# Editing a nanobody against a DUF6894 protein

The target is a DUF6894 domain-containing protein from Alphaproteobacteria.

Target sequence: MPRYYFDAYDQSDLTRDEEGIHCDLRSEIQERAIDALPDMARDALPNGPNHDFRIQVRDESDRVVFRATLTLTSEWFEGGPAR

Starting nanobody, numbered sequentially along the chain: QVQLVESGGGLVQAGGSLRLSCAASGRTSSINAMGWFRQAPGKEREFVAAIKWSSGRTYYADSVKGRFTISRDNAKNTVYLQMNSLKPEDTAVYYCAAQVNYLPYFGESYADYWGQGTQVTVSS

Folding the sequences together gives this model.
């Protein structure tokens, strides 16, 4: 069973996964990677009008095989309070 | 500065049940996951179960799926491991662990805090 490594990015802050886990299925990789994103967002937001969270999954050859990104964008339109 | 205290271990006959508890104290607001590892004599420590603190999503080792259930009580900063249909191969010291980083699995190398362990012995 191959081993996969799940790197977590909060903007430019990287938590690199040096341990890895064995995964048999693509669906397991997807579910684990995507499941981390709401937790990161809950802890970090609100923090500015734009914010990116990313999980990158590497194989044993250090190649990225899956990526999941959660992006916040926000903007004001006319009619909001001046300040 | 998180302290973890396990309880609930003991001796039980095969087929029986035990419930482990792990209470967290100290600076618990940074905890993102809690869970359990176990180590049998002469073996490496292995993952058992984990629960994500905010979402409540659970993960289990294949060897315990369907028999063990992890749960949490956020008000008490406590996780529980309900162990049913116990087998002699479940005999081990069970360690509670807490993770403050955001890795999407409960890795032994990335568990930031550990309890002292509680012995579970399953007799045939």
């Amino acid at each position: 069973m191959p081993r996969y490594y799940f790197d977590a990015y909060d903007q430019s802050d990287l938590t690199r996964d040096e341990e890895g886990i064995h995964c048999d299925l693509r669906s397991e990789i997807q579910e684990r990677a995507i499941d981390a994103l709401p937790d990161m967002a809950r802890d970090a937001l609100p923090n500015g009008p734009n914010h990116d969270f990313r999980i990158q999954v590497r194989d044993e050859s250090d190649r990225v095989v899956f990526r999941a990104t959660l992006t916040l964008t926000s903007e004001w339109f006319e009619g909001g309070p001046a300040r | 500065q998180v302290q973890l205290v396990e309880s609930g271990g003991g001796l039980v006959q095969a087929g029986g049940s035990l419930r482990l508890s792990c209470a967290a104290s100290g600076r618990t607001s940074s905890i993102n996951a809690m869970g359990w590892f176990r180590q049998a004599p002469g073996k490496e420590r292995e993952f058992v179960a984990a629960i994500k603190w905010s979402s409540g999503r659970t993960y289990y080792a294949d060897s315990v799926k369907g028999r063990f259930t992890i749960s949490r009580d956020n008000a008490k900063n406590t996780v529980y491991l309900q162990m049913n249909s116990l087998k002699p191969e479940d005999t081990a010291v069970y360690y509670c662990a807490a993770q403050v980083n955001y890795l999407p699995y409960f890795g032994e190398s990335y568990a930031d805090y550990w309890g002292q362990g509680t012995q579970v012995t399953v007799s045939s």

All structures and binding effects here are computed, and only experiments could confirm them.

## 1. S54T

Is S54T, in the binder's CDR2, a good or a bad idea for binding?

Prediction: Neither, really. Modelled binding holds steady. Threonine adds just a methyl group to serine, and the model cannot reliably place either version on the target. The starting design remains the parent sequence.

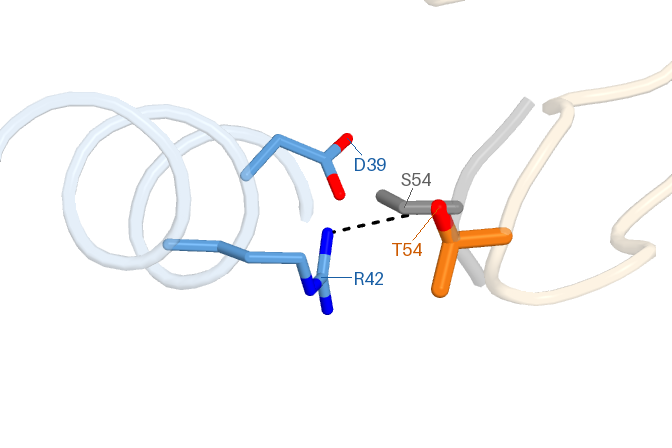
The S54T edit near target D39 and R42, with the old side chain gray, the new one orange and the target's residues blue. These views use one predicted model apiece and draw its polar contacts as dashes; only those that persist from model to model count as bonds in the text.

## 2. S54R

Does the S54R mutant hold onto the target as well as the parent sequence does?

Prediction: Yes, it is expected to hold on even better. A well-defined complex now appears. Binder R54 forms salt bridges with D39 and D43 on the target's helix and packs against target R42, despite their like charges. The likely advantage is a side chain large enough to reach this surface. S54R is carried forward.

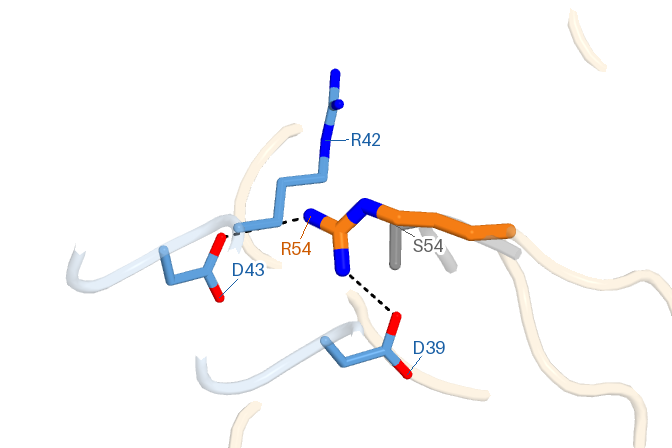
S54R with target D39, R42 and D43.

## 3. R54W

How does R54W affect the thermodynamic favourability of binding?

Prediction: The computed favourability is about the same. Tryptophan gives up the salt bridges to target D39 and D43, but still lies against target R42 and removes the like-charge pairing. These effects may cancel, so positive charge seems optional here. The parent sequence keeps R54.

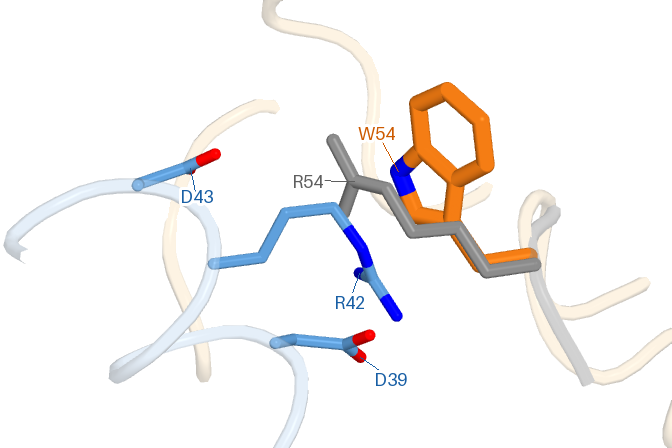
R54W beside target D39, R42 and D43.

## 4. Y105H

If the CDR3 mutant Y105H were built, would it beat the parent sequence at binding?

Prediction: Probably not; they are expected to be even. Binder Y105 packs against target F6, D17, G20 and I21, and hydrogen-bonds to D17 and the G20 backbone. Histidine loses the F6 contact and the backbone bond but keeps the rest, while binder P104 gains packing on target A36 and I55. A smaller ring that still bonds to D17 appears sufficient. Y105 stays.

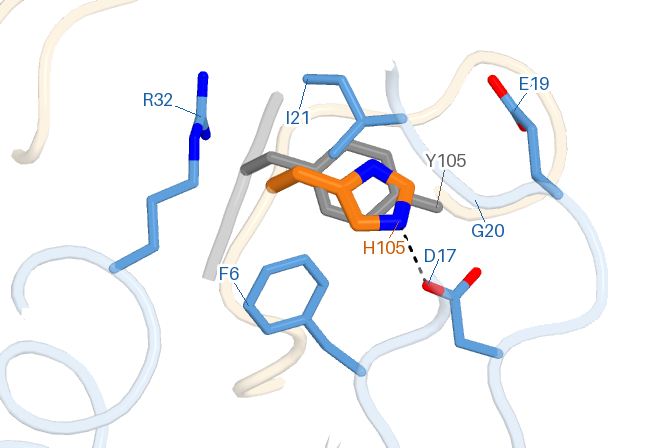
Y105H among target F6, D17, G20 and I21.

## 5. Y59F

Will Y59F, in CDR2, let the binder engage the target more strongly?

Prediction: No, about as strongly in the model. Both rings rest against R32 on the target's helix. Phenylalanine lacks only the hydroxyl, which suggests that the ring does the useful work at this position. The edit is not kept.

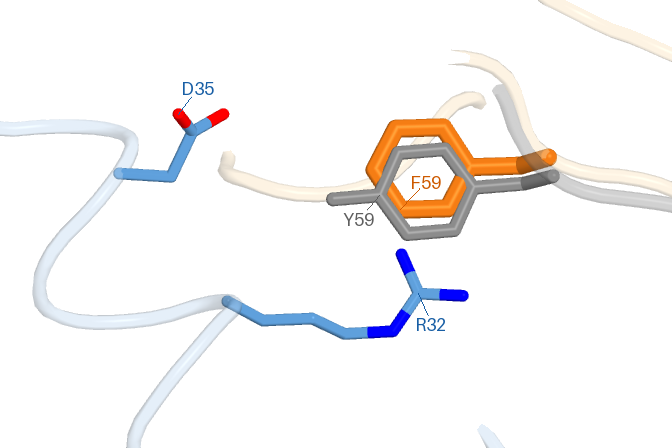
Y59F next to target R32 and D35.

## 6. Y102R

Good idea or bad idea for binding: Y102R in CDR3?

Prediction: Neither; expected affinity hardly moves. Binder Y102 packs on target D39, M40 and D43 and hydrogen-bonds to D43. Arginine retains the M40 packing and forms a salt bridge with D43.

Elsewhere, binder Y105 gains packing on target R32, and binder Y110 bonds to target D17 and the E19 backbone, but binder P104 loses its backbone bond to R32. The gains and losses seem to balance, and Y102 stays.

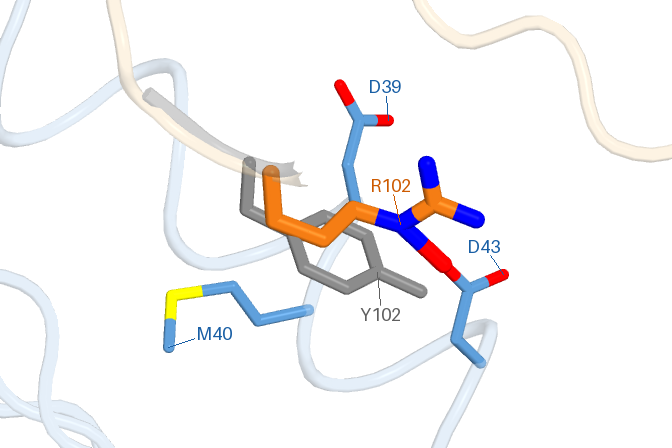
Y102R with target D39, M40 and D43.

## 7. K52P

With K52P in CDR2, does the binder hold onto the target as well as before?

Prediction: No, its modelled hold is weaker. Binder K52 forms salt bridges with D35 and D39, on successive turns of the target's helix. With proline, the model no longer settles on a binding position. Lost charge, a constrained backbone or both could be responsible. K52 is retained.

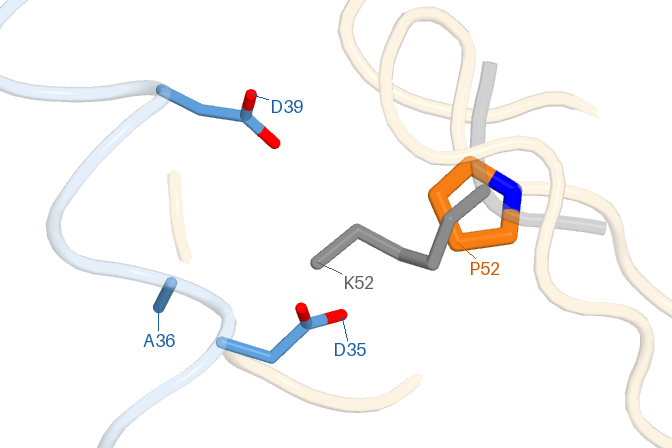
K52P near target D35, A36 and D39.

## 8. P104E

What does P104E, in CDR3, do to the favourability of binding?

Prediction: The computed favourability goes down. Binder P104 packs against target F6 and R32, and its backbone hydrogen-bonds to R32. The glutamate mutant has no dependable docked structure. Although an acid could in principle pair with R32, this partly nonpolar site is probably a costly place to bury a charge. The edit is dropped.

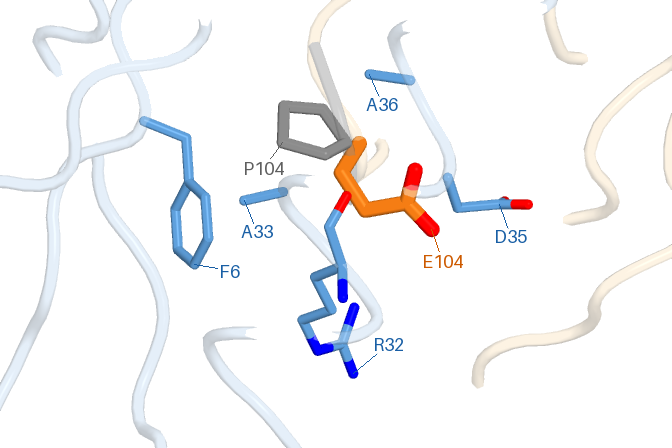
P104E among target F6, R32, D35 and A36.

## 9. S55R

Would a nanobody carrying S55R in CDR2 outdo the parent sequence at binding?

Prediction: Probably not; the model has them level. Binder S55 only grazes target D35, whereas arginine forms a salt bridge with it. Binder K52 already pairs with that aspartate, so a second partner may add little beyond the cost of shedding water. S55 stays.

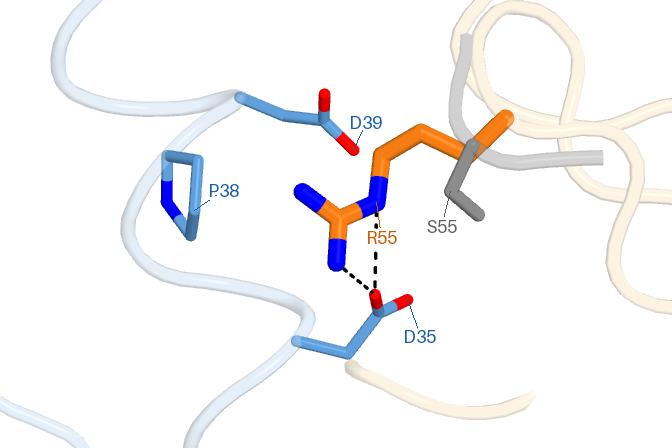
S55R beside target D35, P38 and D39.

## 10. Y105E

Does Y105E make the binder engage the target more strongly?

Prediction: No, weaker engagement is expected. The edit removes the ring that packs on target F6, D17, G20 and I21, and the mutant cannot be placed with confidence. Glutamate normally cannot donate tyrosine's hydrogen bonds, and it would probably be repelled by the acidic target loop containing D17. Y105 is kept.

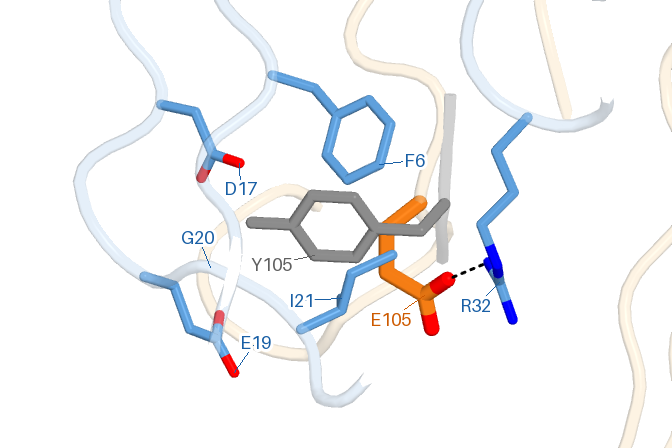
Y105E with target F6, D17, E19, G20 and I21.

## 11. G107Q

Is G107Q, in CDR3, good or bad for binding?

Prediction: Bad; modelled binding drops. Binder G107 only brushes target E19, yet with glutamine the binding arrangement becomes uncertain. So slight a contact does not explain the loss. Glycine may permit a turn, or a close approach to the target, that a side chain obstructs. The parent sequence keeps G107.

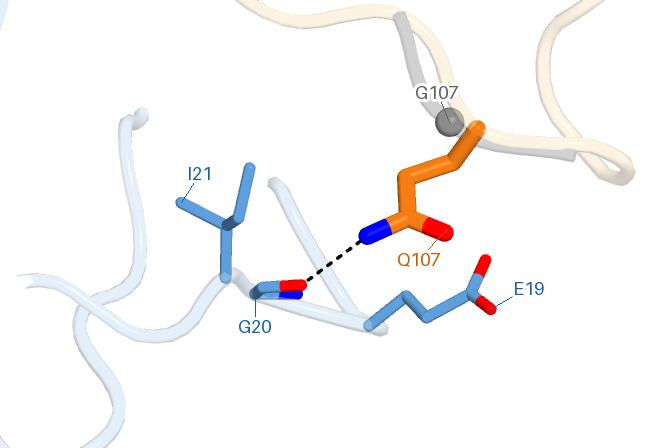
G107Q near target E19, G20 and I21.

## 12. R54Y

Does the R54Y mutant grip the target as well as the parent sequence?

Prediction: Yes, just about as well, by the model's estimate. Like tryptophan, tyrosine packs against target R42 and forgoes the salt bridges to target D39 and D43. Three large residues now fare alike here, all touching R42, which points to reach and packing as the shared benefit. R54 stays.

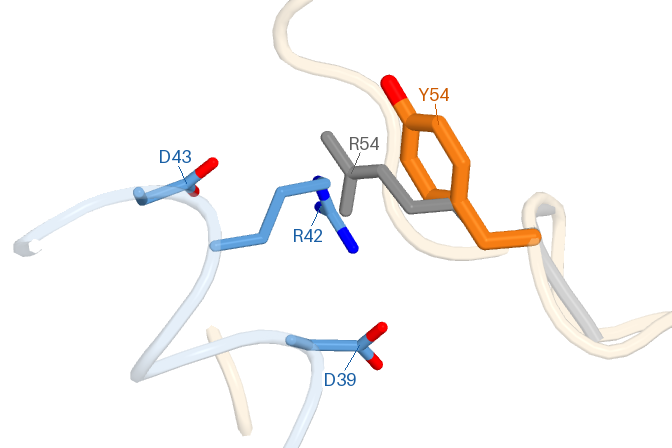
R54Y beside target D39, R42 and D43.

## 13. L103I

How is the favourability of binding affected by L103I in CDR3?

Prediction: The computed favourability rises sharply. Binder L103 makes only glancing contact with target F6 and D17, while isoleucine packs against target T15 and D17. Binder Y110 also gains hydrogen bonds to D17 and the target's E19 backbone.

Those Y110 bonds appeared with Y102R too, without a net benefit, so they are unlikely to be the whole explanation. Isoleucine's shape may help seat this stretch of CDR3. L103I joins S54R in the parent sequence.

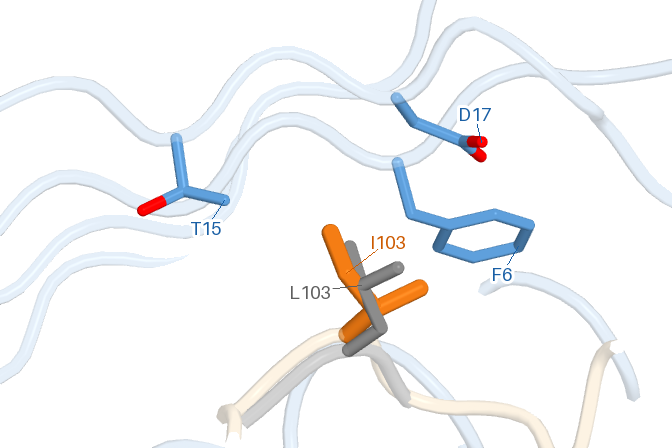
L103I with target F6, T15 and D17.

## 14. I103H

Assuming the I103H mutant were made, would it bind better than the new parent sequence?

Prediction: Probably not; it is expected to fall short. Histidine keeps the packing on target D17 and bonds to the target's F6 backbone, but gives up T15. Binder Y102 loses its packing and hydrogen bond with target D43, and binder P104 loses its backbone bond to target R32.

New packing of binder Y102 on target A36 and binder Y105 on R32 apparently fails to compensate. The ring may be an awkward fit that displaces its neighbours. I103 stays.

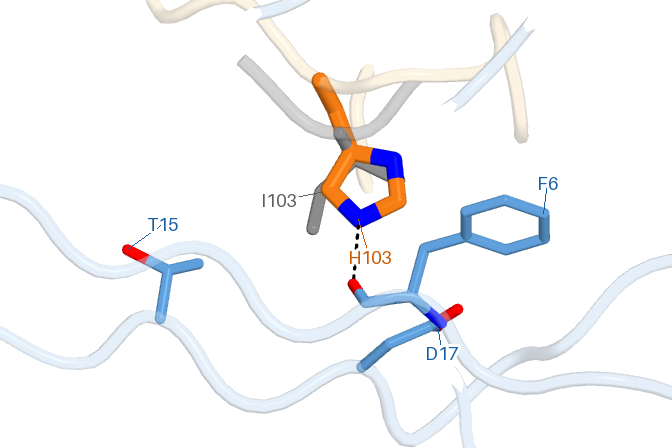
I103H near target F6, T15 and D17.

## 15. P104V

Will P104V let the binder engage the target more strongly?

Prediction: Yes, more strongly in the model. Valine keeps proline's packing on target F6, R32 and A36, though it loses the I55 contact and the backbone bond to R32.

Its neighbours in the binder trade places. Y102 leaves target D39, M40 and D43 to pack on T15 and D17 and bond to the F6 backbone, while I103 now lies against D39 and M40. Binder R54 also gains packing on D39. Valine probably frees the backbone to rearrange while keeping the site nonpolar. P104V is carried forward.

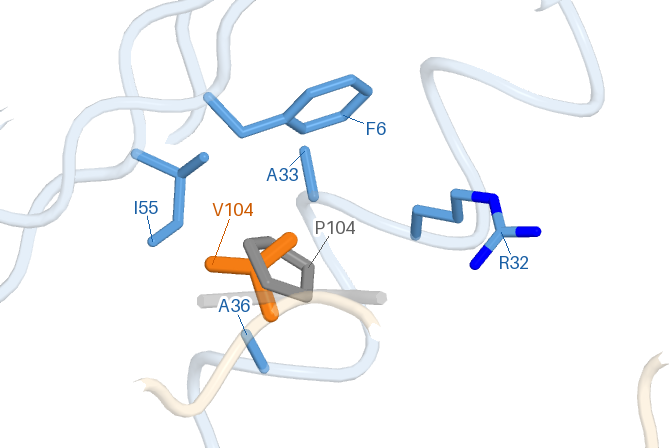
P104V among target F6, R32, A36 and I55.

## 16. Y105F

Y105F: a good idea or a bad one for binding?

Prediction: A bad idea; predicted binding falls steeply. Without the hydroxyl, the hydrogen bonds to target D17 and the G20 backbone disappear. Of the packing on target F6, D17, G20, I21 and R32, only I21 remains.

The binder shifts. Its K52 and Y59 gain bonds to target D35, its R54 stops packing on D39, and its Y102 trades F6 and T15 for A36. Since histidine was tolerated in an earlier parent sequence, this site seems to need a ring that can donate a hydrogen bond. Y105 is retained.

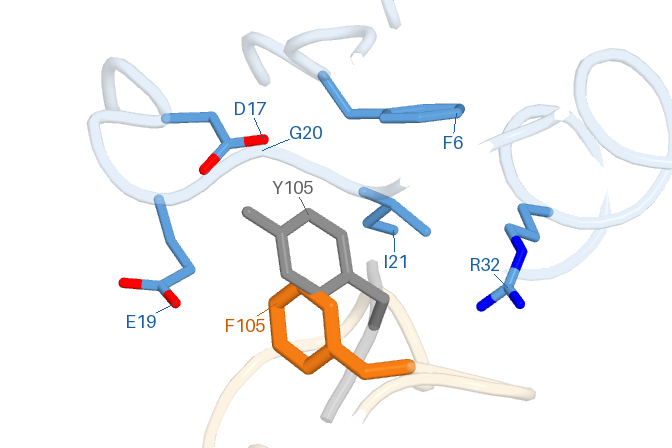
Y105F with target F6, D17, G20, I21 and R32.

## 17. Y59W

Does the binder hold on as well as before once it carries Y59W?

Prediction: No, it is expected to hold on less well. Tryptophan still rests on target R32, but binder R57 loses its packing on target E31, and binder R54 its packing on D39. Phenylalanine was tolerated here, so the larger double ring may be nudging CDR2 out of place. Y59 stays.

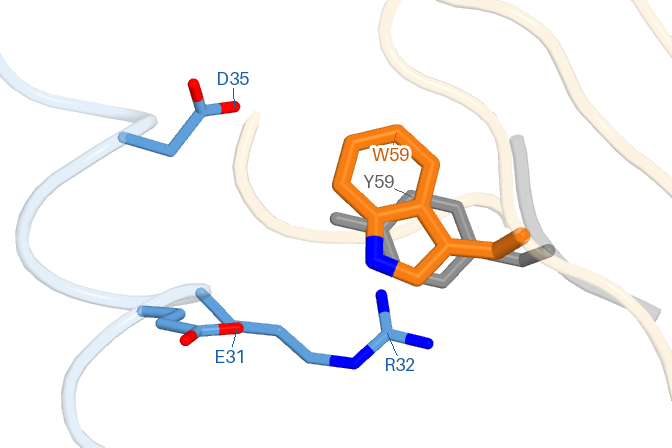
Y59W beside target E31, R32 and D35.

## 18. V100G

What happens to the favourability of binding with V100G in CDR3?

Prediction: It goes down in the calculation. Neither residue makes lasting contact with the target, and the only contact lost is binder R54's packing on target D39. That says little about the cause. Valine may support the shape of CDR3, which glycine would leave more flexible. The edit is not kept.

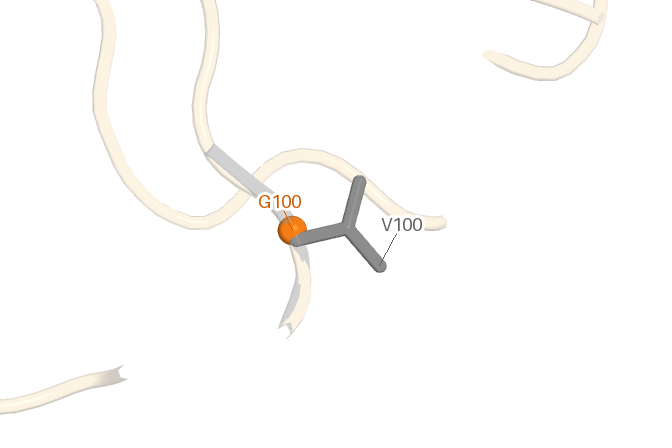
V100G, with no target residue close enough to be drawn.

## 19. I103N

If built, would the I103N mutant beat the parent sequence at binding the target?

Prediction: Probably not; they are modelled as even. Asparagine packs on target D39 and M40 just as isoleucine does. Binder R54 loses packing on D39 and binder Y102 on target D17, at no clear cost. In this rearranged loop, a compact side chain seems to suffice at position 103 even when polar. I103 stays.

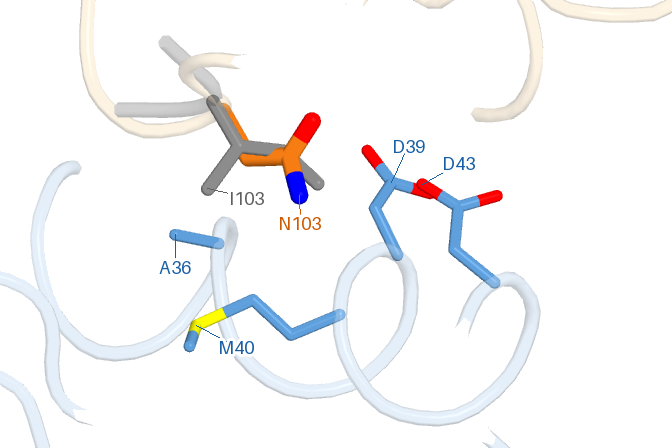
I103N near target A36, D39, M40 and D43.

## What this target wants from a binder

The best design carries S54R, L103I and P104V. It is predicted to bind far better than the start, and its interface is modelled with confidence.

Final sequence: QVQLVESGGGLVQAGGSLRLSCAASGRTSSINAMGWFRQAPGKEREFVAAIKWRSGRTYYADSVKGRFTISRDNAKNTVYLQMNSLKPEDTAVYYCAAQVNYIVYFGESYADYWGQGTQVTVSS

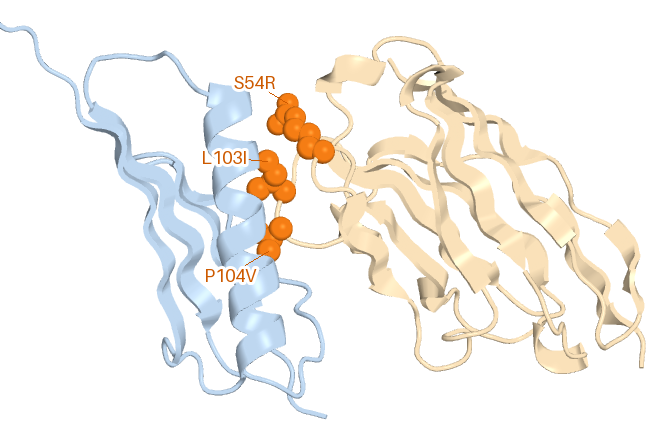
The whole final complex, with the target pale blue, the binder pale orange and the side chains that differ from the start as orange spheres.

Along the target's helix, the predictions favour a CDR2 that meets acids with basic residues: binder K52 pairs with target D35, R57 with E31 and D35, and R54 with D39 and D43. At binder position 54, reaching target R42 seems to matter more than charge, since tryptophan and tyrosine also serve. Binder position 59 suits a single aromatic ring against target R32.

In CDR3, the predictions favour a small nonpolar residue at 104, against target F6, R32 and A36, and a hydrogen-bonding ring at 105, directed at target D17. Position 103 does well with isoleucine, or with asparagine once V104 is present. Binder Y102 covers target T15 and D17, while binder E108, S109 and Y110 hydrogen-bond along the target's D17 to E19 loop.

In the binder, the predictions argue against proline at 52, tryptophan at 59, histidine at 103, glutamate at 104 or 105, and especially phenylalanine at 105. They also favour keeping V100 and G107, which may shape the loop despite making little or no contact with the target.